Biochemist: How does a nanobody grip a surface where hydrophobic strand residues lie among lysines, arginines and glutamates? It has to cover the greasy part without stranding the charges around it.

The target is ribosomal protein L24 from Agaricomycotina: MSSPLSKELRSKHTTRSLPIRKDDEVLIVRGKYKGREGKVTQVYRKKWVIHVERVHVEKSNAATVPVGIHPSNVVITNLKLDSDRRAILERKGSKESAKTEKKESGDVEMVE

The starting nanobody, numbered sequentially along the chain: QVKLQESGGGLVQPGGSLRLSCASSVPVSSLIRMGWYRQAPGKQRELVAGISESGGPTYADSVKGRFTISRDDAKNTVFLQMNSLTTEDTAVYYCNAYEYEDDELDEYWGQGTQVTVSS

Predicted starting complex, target first:
């Protein structure tokens, strides 16, 4: 259950997406709540939705409830880092570097 | 490339007010979100307020009720009205914006404007 990273985070960590976690910061980029940002407060992997801080709907009785947001409709703008997450990012960065090094042994790196 | 230019910072007495402006080099209607962050000496940058493409505002708890963010599409400008200022509001205030195009989210920052609340 993954969400894309912002362009800046993609460059910094050499990866395009990560499994979304509670306390990551996201921006909603599609749907009714497009343009809203906030911290992820809940991840419901079974239902394939997240809840985002301050993103609620008002019911007819004036009560507010959290809105379920699909992870494909958000972009991660800031990562909550812990030791496990840093290890994942380092491994993904190493894999990408090793791929580039293997290509370099017999070829020049292709540039877009 | 989106360029952001802040203005309106300065020195003000406690209890006073300031209005910050952030002018955008592109139509603000083409930016999915604009907002304000601040950074006090020795502290991490923190969200102050944001305004979405649809005009829905968001505020940090520490400024809710005192600050108001607004958007003027005709002027390509976002404003932050800051009332009832205290010395704890002293910081460099940064405008930021997000552009979302072709499934890529890009982030832009202004250079910052100093706000100092002091008697």
């Amino acid at each position: 259950m993954s969400s894309p990273l912002s362009k800046e985070l993609r460059s910094k960590h050499t990866t395009r997406s990560l499994p979304i976690r509670k306390d990551d910061e996201v921006l909603i980029v599609r749907g009714k709540y497009k343009g809203r940002e906030g911290k992820v407060t809940q991840v419901y992997r079974k239902k394939w939705v997240i809840h985002v801080e301050r993103v609620h709907v008002e019911k007819s009785n004036a009560a507010t409830v959290p809105v379920g947001i699909h992870p494909s409709n958000v972009v991660i703008t800031n990562l909550k880092l812990d030791s496990d997450r840093r290890a994942i990012l380092e491994r993904k960065g190493s894999k990408e570097s090793a791929k580039t090094e293997k290509k370099e042994s017999g070829d020049v790196e292709m540039v877009e | 490339q989106v360029k952001l230019q802040e203005s309106g910072g300065g020195l003000v007495q406690p209890g006073g007010s300031l209005r910050l402006s952030c002018a955008s080099s592109v139509p603000v209607s083409s930016l999915i979100r604009m907002g304000w962050y601040r950074q006090a000496p020795g502290k991490q940058r923190e969200l102050v307020a944001g305004i979405s493409e649809s005009g829905g505002p968001t505020y940090a708890d520490s400024v809710k009720g005192r600050f108001t963010i607004s958007r003027d599409d005709a002027k390509n400008t976002v404003f932050l009205q800051m009332n009832s200022l205290t010395t704890e509001d002293t910081a460099v205030y940064y405008c930021n914006a997000y552009e979302y195009e072709d499934d890529e989210l890009d982030e832009y920052w202004g250079q910052g404007t100093q706000v100092t609340v002091s008697s």

Structural biologist: All the structures and binding outcomes here are computed rather than measured. At the start, the binder's CDR3 lies across target L27, V29 and V75, with acidic side chains reaching target K7 and R30. CDR1 and CDR2 meet the stretch from target K34 to E37.

Biochemist: Would T58S+D103S+D106I be preferred over the starting design?

Structural biologist: No, neither is predicted to bind better, so the start remains the running best. In CDR2, S58 gives up threonine's contact with target R54. In CDR3, S103 loses the salt bridge to target R30, and I106 rests against target K7 instead of pairing with its charge. Those bridges seem dispensable together, though a gain could be masking a loss.

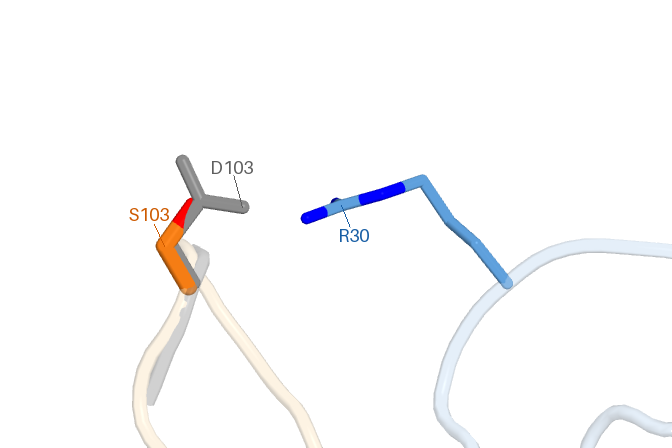
D103S beside target R30, with the old side chain gray, the new one orange and target residues blue. The close-ups each come from a single predicted structure, whose polar contacts are dashed; the discussion ignores those that don't recur across predictions.

Biochemist: Y100V and the running best bind about equally. True or false?

Structural biologist: False, the mutant is predicted to bind far worse. The CDR3 tyrosine lies against target V29 and hydrogen bonds to R30. With valine, the binder has no reliable placement. Valine is hydrophobic too, but probably too short to cover that patch.

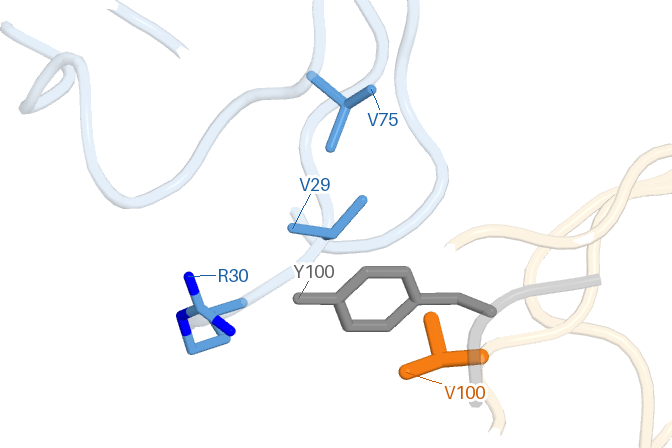
Y100V with target V29, R30 and V75.

Biochemist: Does D106T sacrifice binding strength?

Structural biologist: No, predicted strength improves, and this becomes the running best. The CDR3 aspartate has a salt bridge to target K7, whereas threonine only grazes K7 and E8. The contacts don't explain the gain, though removing a negative charge near target E8 might help.

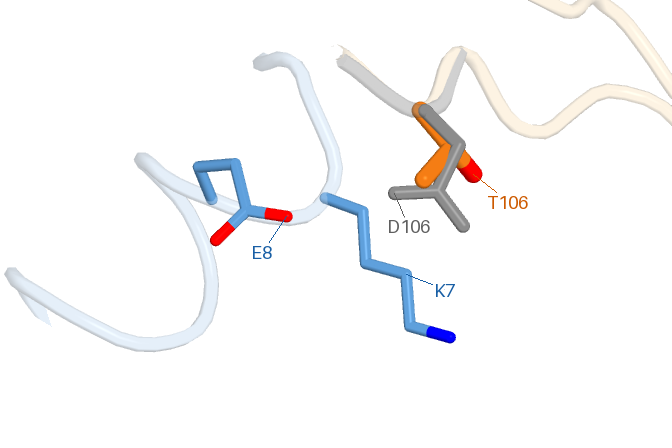
D106T with target K7 and E8.

Biochemist: True or false: E53S+E104W+L105N strengthens binding.

Structural biologist: False, predicted binding gets much weaker, with no dependable pose. The edits remove salt bridges from CDR2's E53 to target K34 and from CDR3's E104 to target R10. They also put a polar amide in place of L105, which nestles against target S6, L27 and V75 while its backbone hydrogen bonds to that of K7. Any of these could contribute.

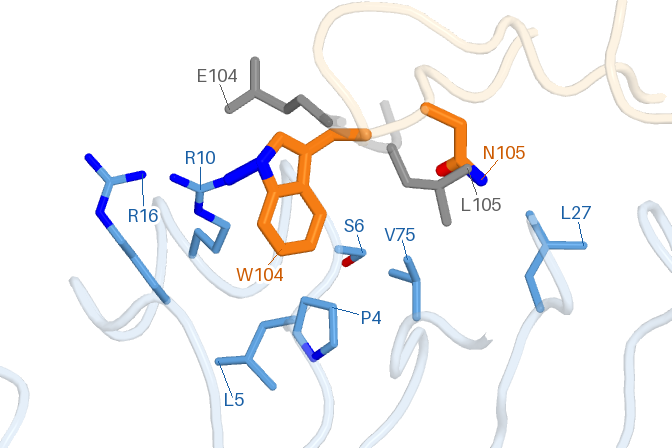
L105N and E104W amid target residues including S6, R10, L27 and V75.

Biochemist: What is the expected affinity change for S54W?

Structural biologist: None to speak of, so serine stays. This CDR2 serine has no lasting contact. Tryptophan leans on target K34, but the binder's E53 loses its salt bridge to that lysine, so one interaction may simply replace another.

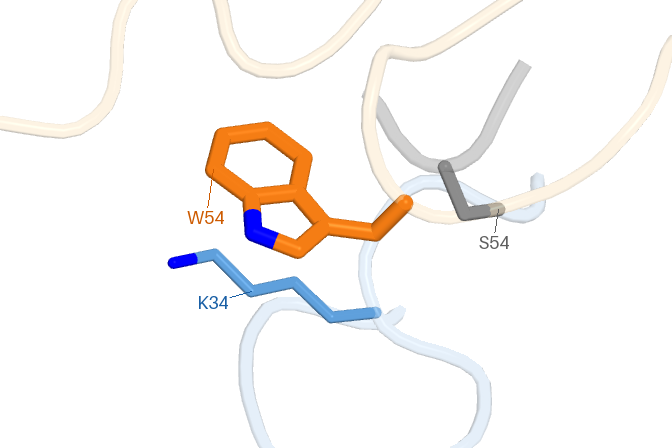
S54W beside target K34.

Biochemist: True or false: with I32L+S52N+E107T, the binder no longer binds as well as the running best.

Structural biologist: False, it is predicted to bind better, and all three edits carry forward. In CDR1, L32 keeps isoleucine's contacts with target L27, V29 and K34 and adds G35. In CDR2, N52 still touches target G35 and adds a hydrogen bond to the K34 backbone. In CDR3, T107 replaces a glutamate pressed against the like-charged target E8, and hydrogen bonds to that residue. Framework L47 also meets target E37. Better packing and less repulsion are both plausible, but no edit can take the credit alone.

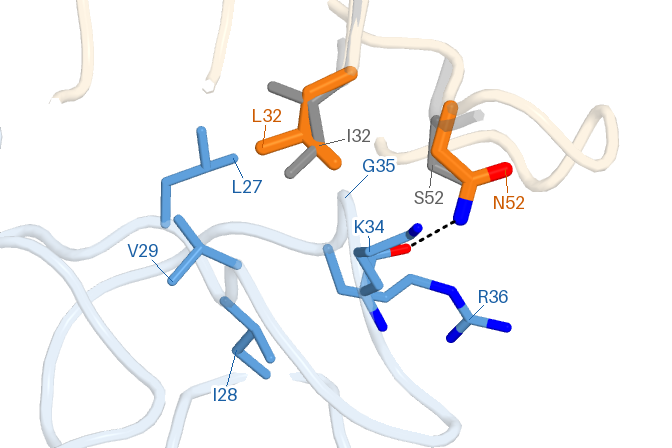
I32L and S52N with target residues including L27, V29, K34 and G35.

Biochemist: Would L105H be preferred over the running best?

Structural biologist: No, the running best is predicted to bind far better, and the mutant finds no convincing pose. This isolates the CDR3 leucine that sits against target S6, L27 and V75. A flat, polar imidazole presumably fits that largely hydrophobic spot poorly.

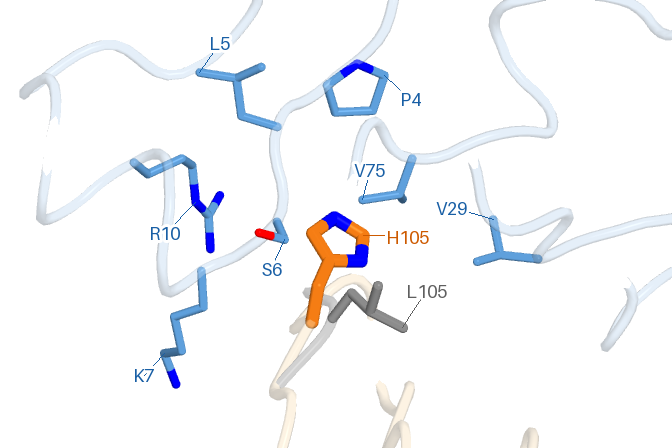
L105H amid target residues including S6, K7, V29 and V75.

Biochemist: My next claim is that T107I binds about as well as the running best.

Structural biologist: True, the predictions are about equal, and threonine stays. Isoleucine lacks the hydroxyl but keeps the backbone hydrogen bond to target E8, and it packs against E8 and T77. Elsewhere, the binder's Y98 leaves target T77, and contacts shift at binder R33 and N52. The hydroxyl appears replaceable.

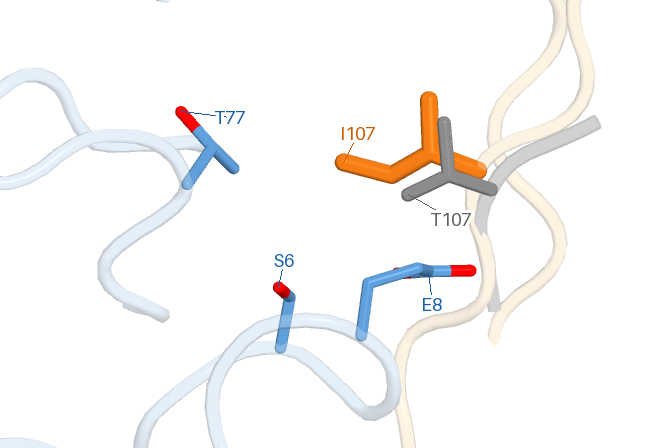
T107I with target S6, E8 and T77.

Biochemist: Does E53R cost binding strength?

Structural biologist: No, predicted strength is preserved, though without a gain the edit is dropped. A salt bridge from CDR2 to target K34 becomes a close approach of two positive charges. Perhaps these long side chains are solvated enough for the pairing to matter little.

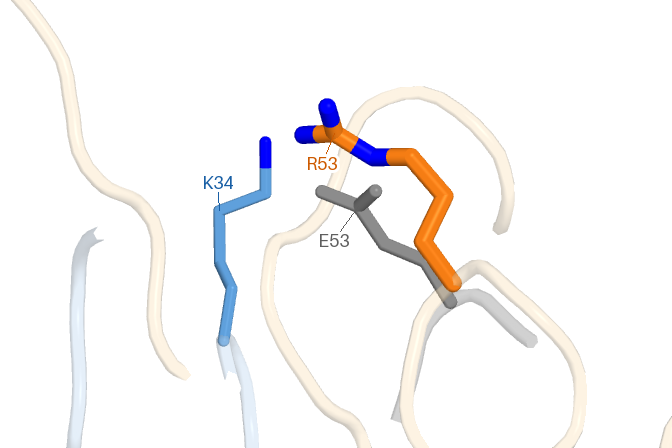
E53R beside target K34.

Biochemist: True or false: L31F strengthens binding.

Structural biologist: False, predicted binding is essentially unchanged, and leucine stays. Neither side chain at this CDR1 position makes sustained contact with the target. Elsewhere, the binder's Y59 and W109 gain hydrogen bonds to target R54 and E8, respectively, while its N52 and T107 lose theirs.

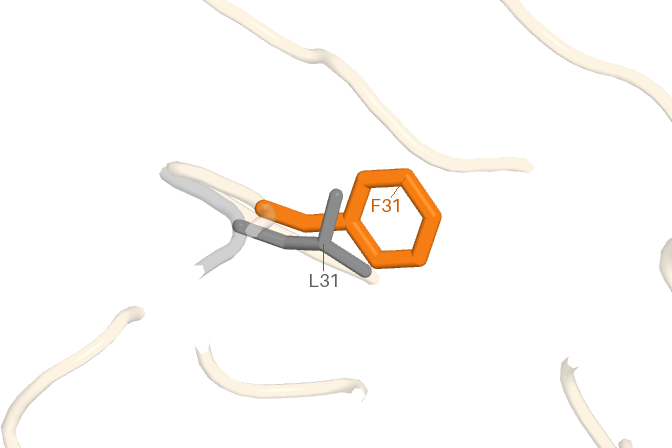
L31F, with no target residue close enough to be drawn.

Biochemist: What affinity change is expected for T58S+Y100R+D103G?

Structural biologist: A large decrease. S58 trades target R54 for a hydrogen bond to E37, and G103 loses the salt bridge to target R30. R100 still touches target V29 and hydrogen bonds to its backbone, but brings positive charge beside R30. The binder's T107 also loses its bonds to target E8. I suspect repulsion at R30 just as its acidic partner disappears, although glycine could also loosen the loop.

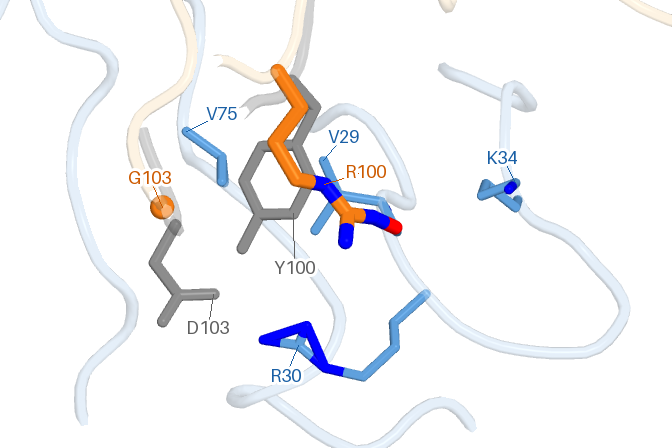
Y100R and D103G with target V29, R30, K34 and V75.

Biochemist: True or false: Y98N+Y100F+L105Y no longer binds as well as the running best.

Structural biologist: True, it is predicted to bind far less well, and its placement is uncertain. All three edits alter CDR3's cover of the target strands. N98 removes a ring from target L27 and T77, F100 lacks the hydroxyl for bonding to target R30, and Y105 puts a bulky ring in leucine's place. We can't conclude that phenylalanine alone would hurt.

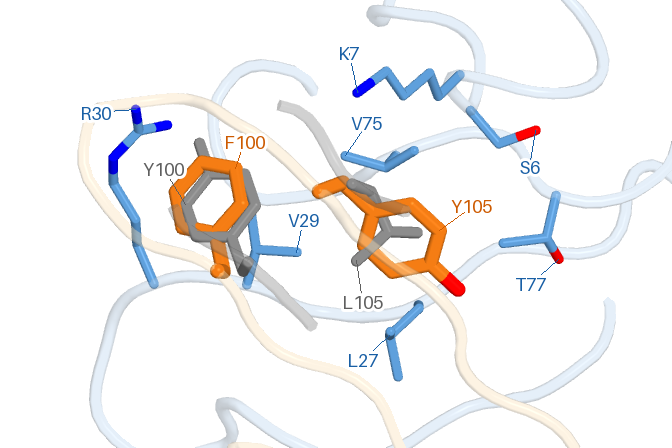
L105Y and Y100F amid target residues including L27, V29, R30 and V75.

Biochemist: Would Y100W be preferred over the running best?

Structural biologist: No, the two are predicted to bind about equally, so tyrosine stays. Tryptophan loses the hydrogen bond to target R30 but covers both V29 and V75, and the binder's Y59 gains a backbone hydrogen bond to target R54. Taken with the valine result, this suggests that a broad aromatic surface matters more than the hydroxyl.

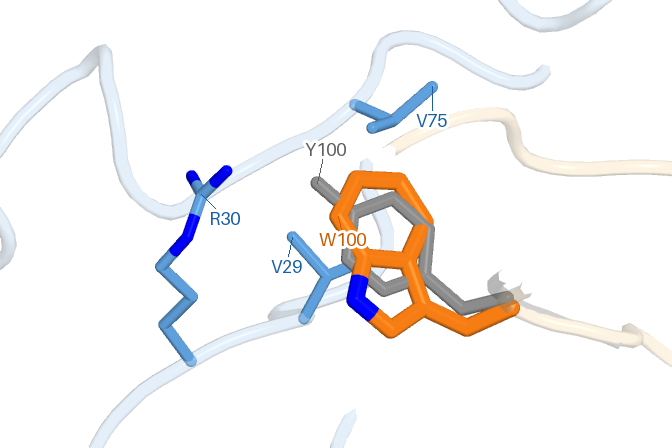
Y100W with target V29, R30 and V75.

Biochemist: Suppose I say R33Q+L105Y+T106D binds about the same as the running best.

Structural biologist: That is false, as predicted binding is far worse and no trustworthy pose emerges. Q33 removes the charge behind CDR1's salt bridge to target E37. In CDR3, Y105 again replaces the well-packed leucine, and D106 undoes an earlier gain. The mutant doesn't tell us how much R33 itself matters.

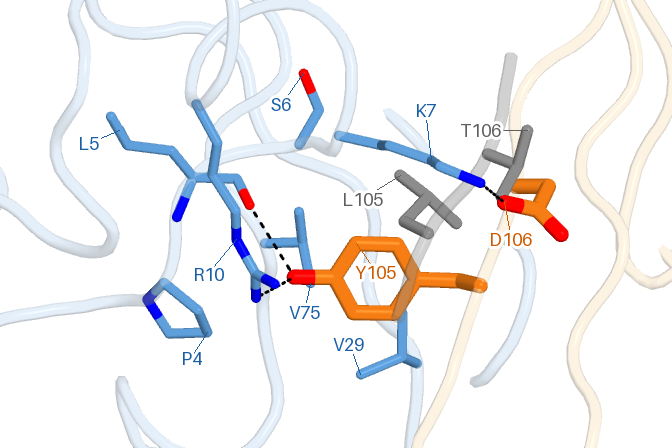
L105Y and T106D amid target residues including S6, K7, R10 and V75.

Biochemist: Does N52Y+T58E+L105Y sacrifice binding strength?

Structural biologist: Yes, a great deal in the prediction, which leaves the pose unresolved. In CDR2, Y52 replaces a small amide against target K34 and G35, and E58 adds charge where threonine touches target R54. Every mutant that replaces L105 has fared badly, so Y105 is a suspect, and the CDR2 edits can't be judged separately.

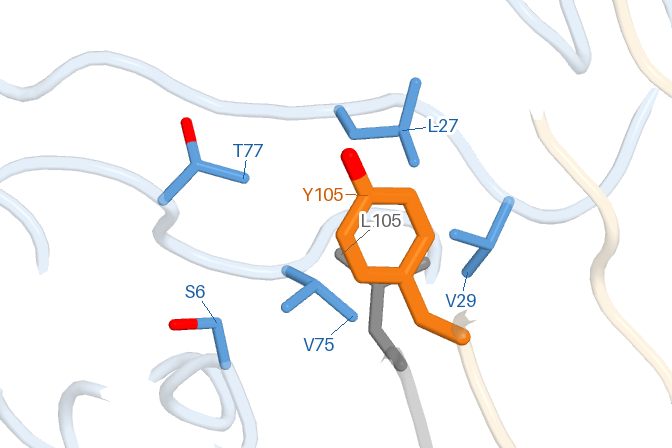
L105Y with target S6, L27, V29, V75 and T77.

Biochemist: True or false: T58D strengthens binding.

Structural biologist: True, predicted binding improves, giving a new running best. Threonine touches target R54, whereas aspartate settles against target R36 and forms a salt bridge. The binder's Y37 and Y98 gain contacts with target E37. Its R33 leaves target L27 and bonds to the G35 backbone, while its N52 loses the bond to target K34. The new charge pair probably helps seat CDR2.

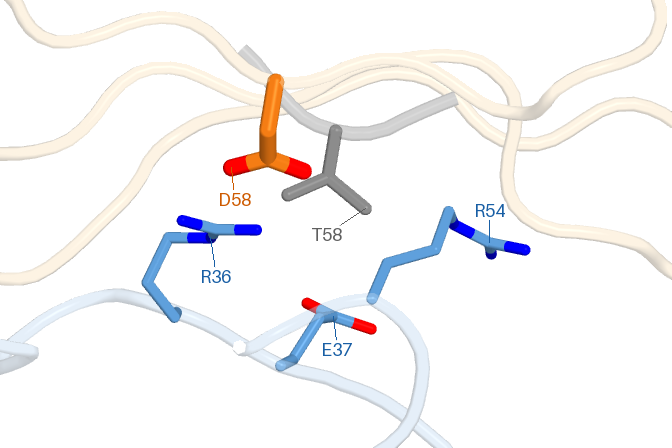
T58D with target R36, E37 and R54.

Biochemist: And the expected affinity change for D58A?

Structural biologist: A decrease, so aspartate stays. Alanine only brushes target R36, and the binder's Y98 loses hold of target E37, although its N52 regains the bond to the K34 backbone. That supports the idea that the carboxylate helps, beyond merely removing threonine.

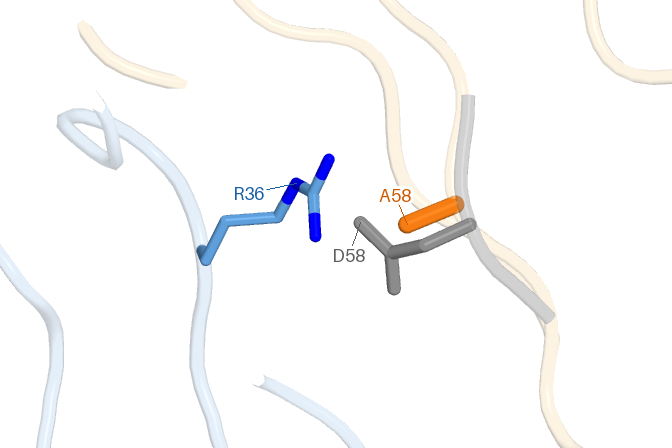
D58A beside target R36.

Biochemist: Which design comes out best overall?

Structural biologist: The one carrying I32L+S52N+T58D+D106T+E107T. It is predicted to bind far better than the start, with a confidently modelled interface.

Its sequence is: QVKLQESGGGLVQPGGSLRLSCASSVPVSSLLRMGWYRQAPGKQRELVAGINESGGPDYADSVKGRFTISRDDAKNTVFLQMNSLTTEDTAVYYCNAYEYEDDELTTYWGQGTQVTVSS

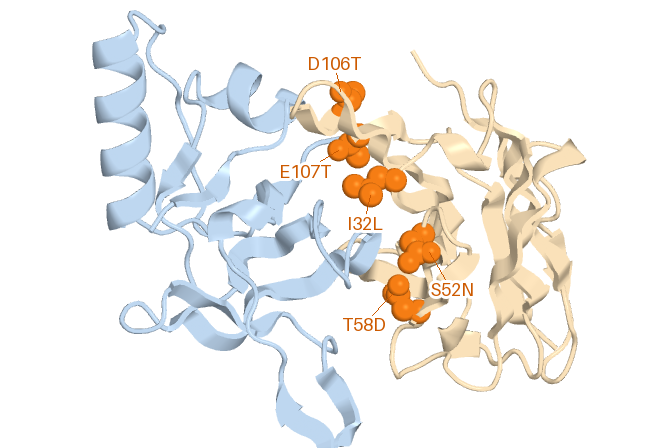
The final complex, with the target pale blue, the binder pale orange and the side chains that differ from the start as orange spheres.

Biochemist: So what does this target want from a binder?

Structural biologist: The predictions favor hydrophobic cover of target L27, V29 and V75. That means leucine at binder position 105 and a large aromatic, tyrosine or tryptophan, at 100. Binder L32 and Y98 extend that cover, and binder R33 pairs with target E37, though none of those three is tested alone.

Around that patch, they favor aspartate at binder 58 to meet target R36, and neutral residues near target K7 and E8: threonine at 106, and threonine or isoleucine at 107. Binder positions 31, 53 and 54 tolerate the edits tried without gain, so a salt bridge or extra contact isn't automatically useful.

They argue against shrinking binder 100 to valine, putting polar or aromatic side chains at 105, and removing the acid at 58. More tentatively, avoid positive charge beside target R30 and negative charge beside target E8.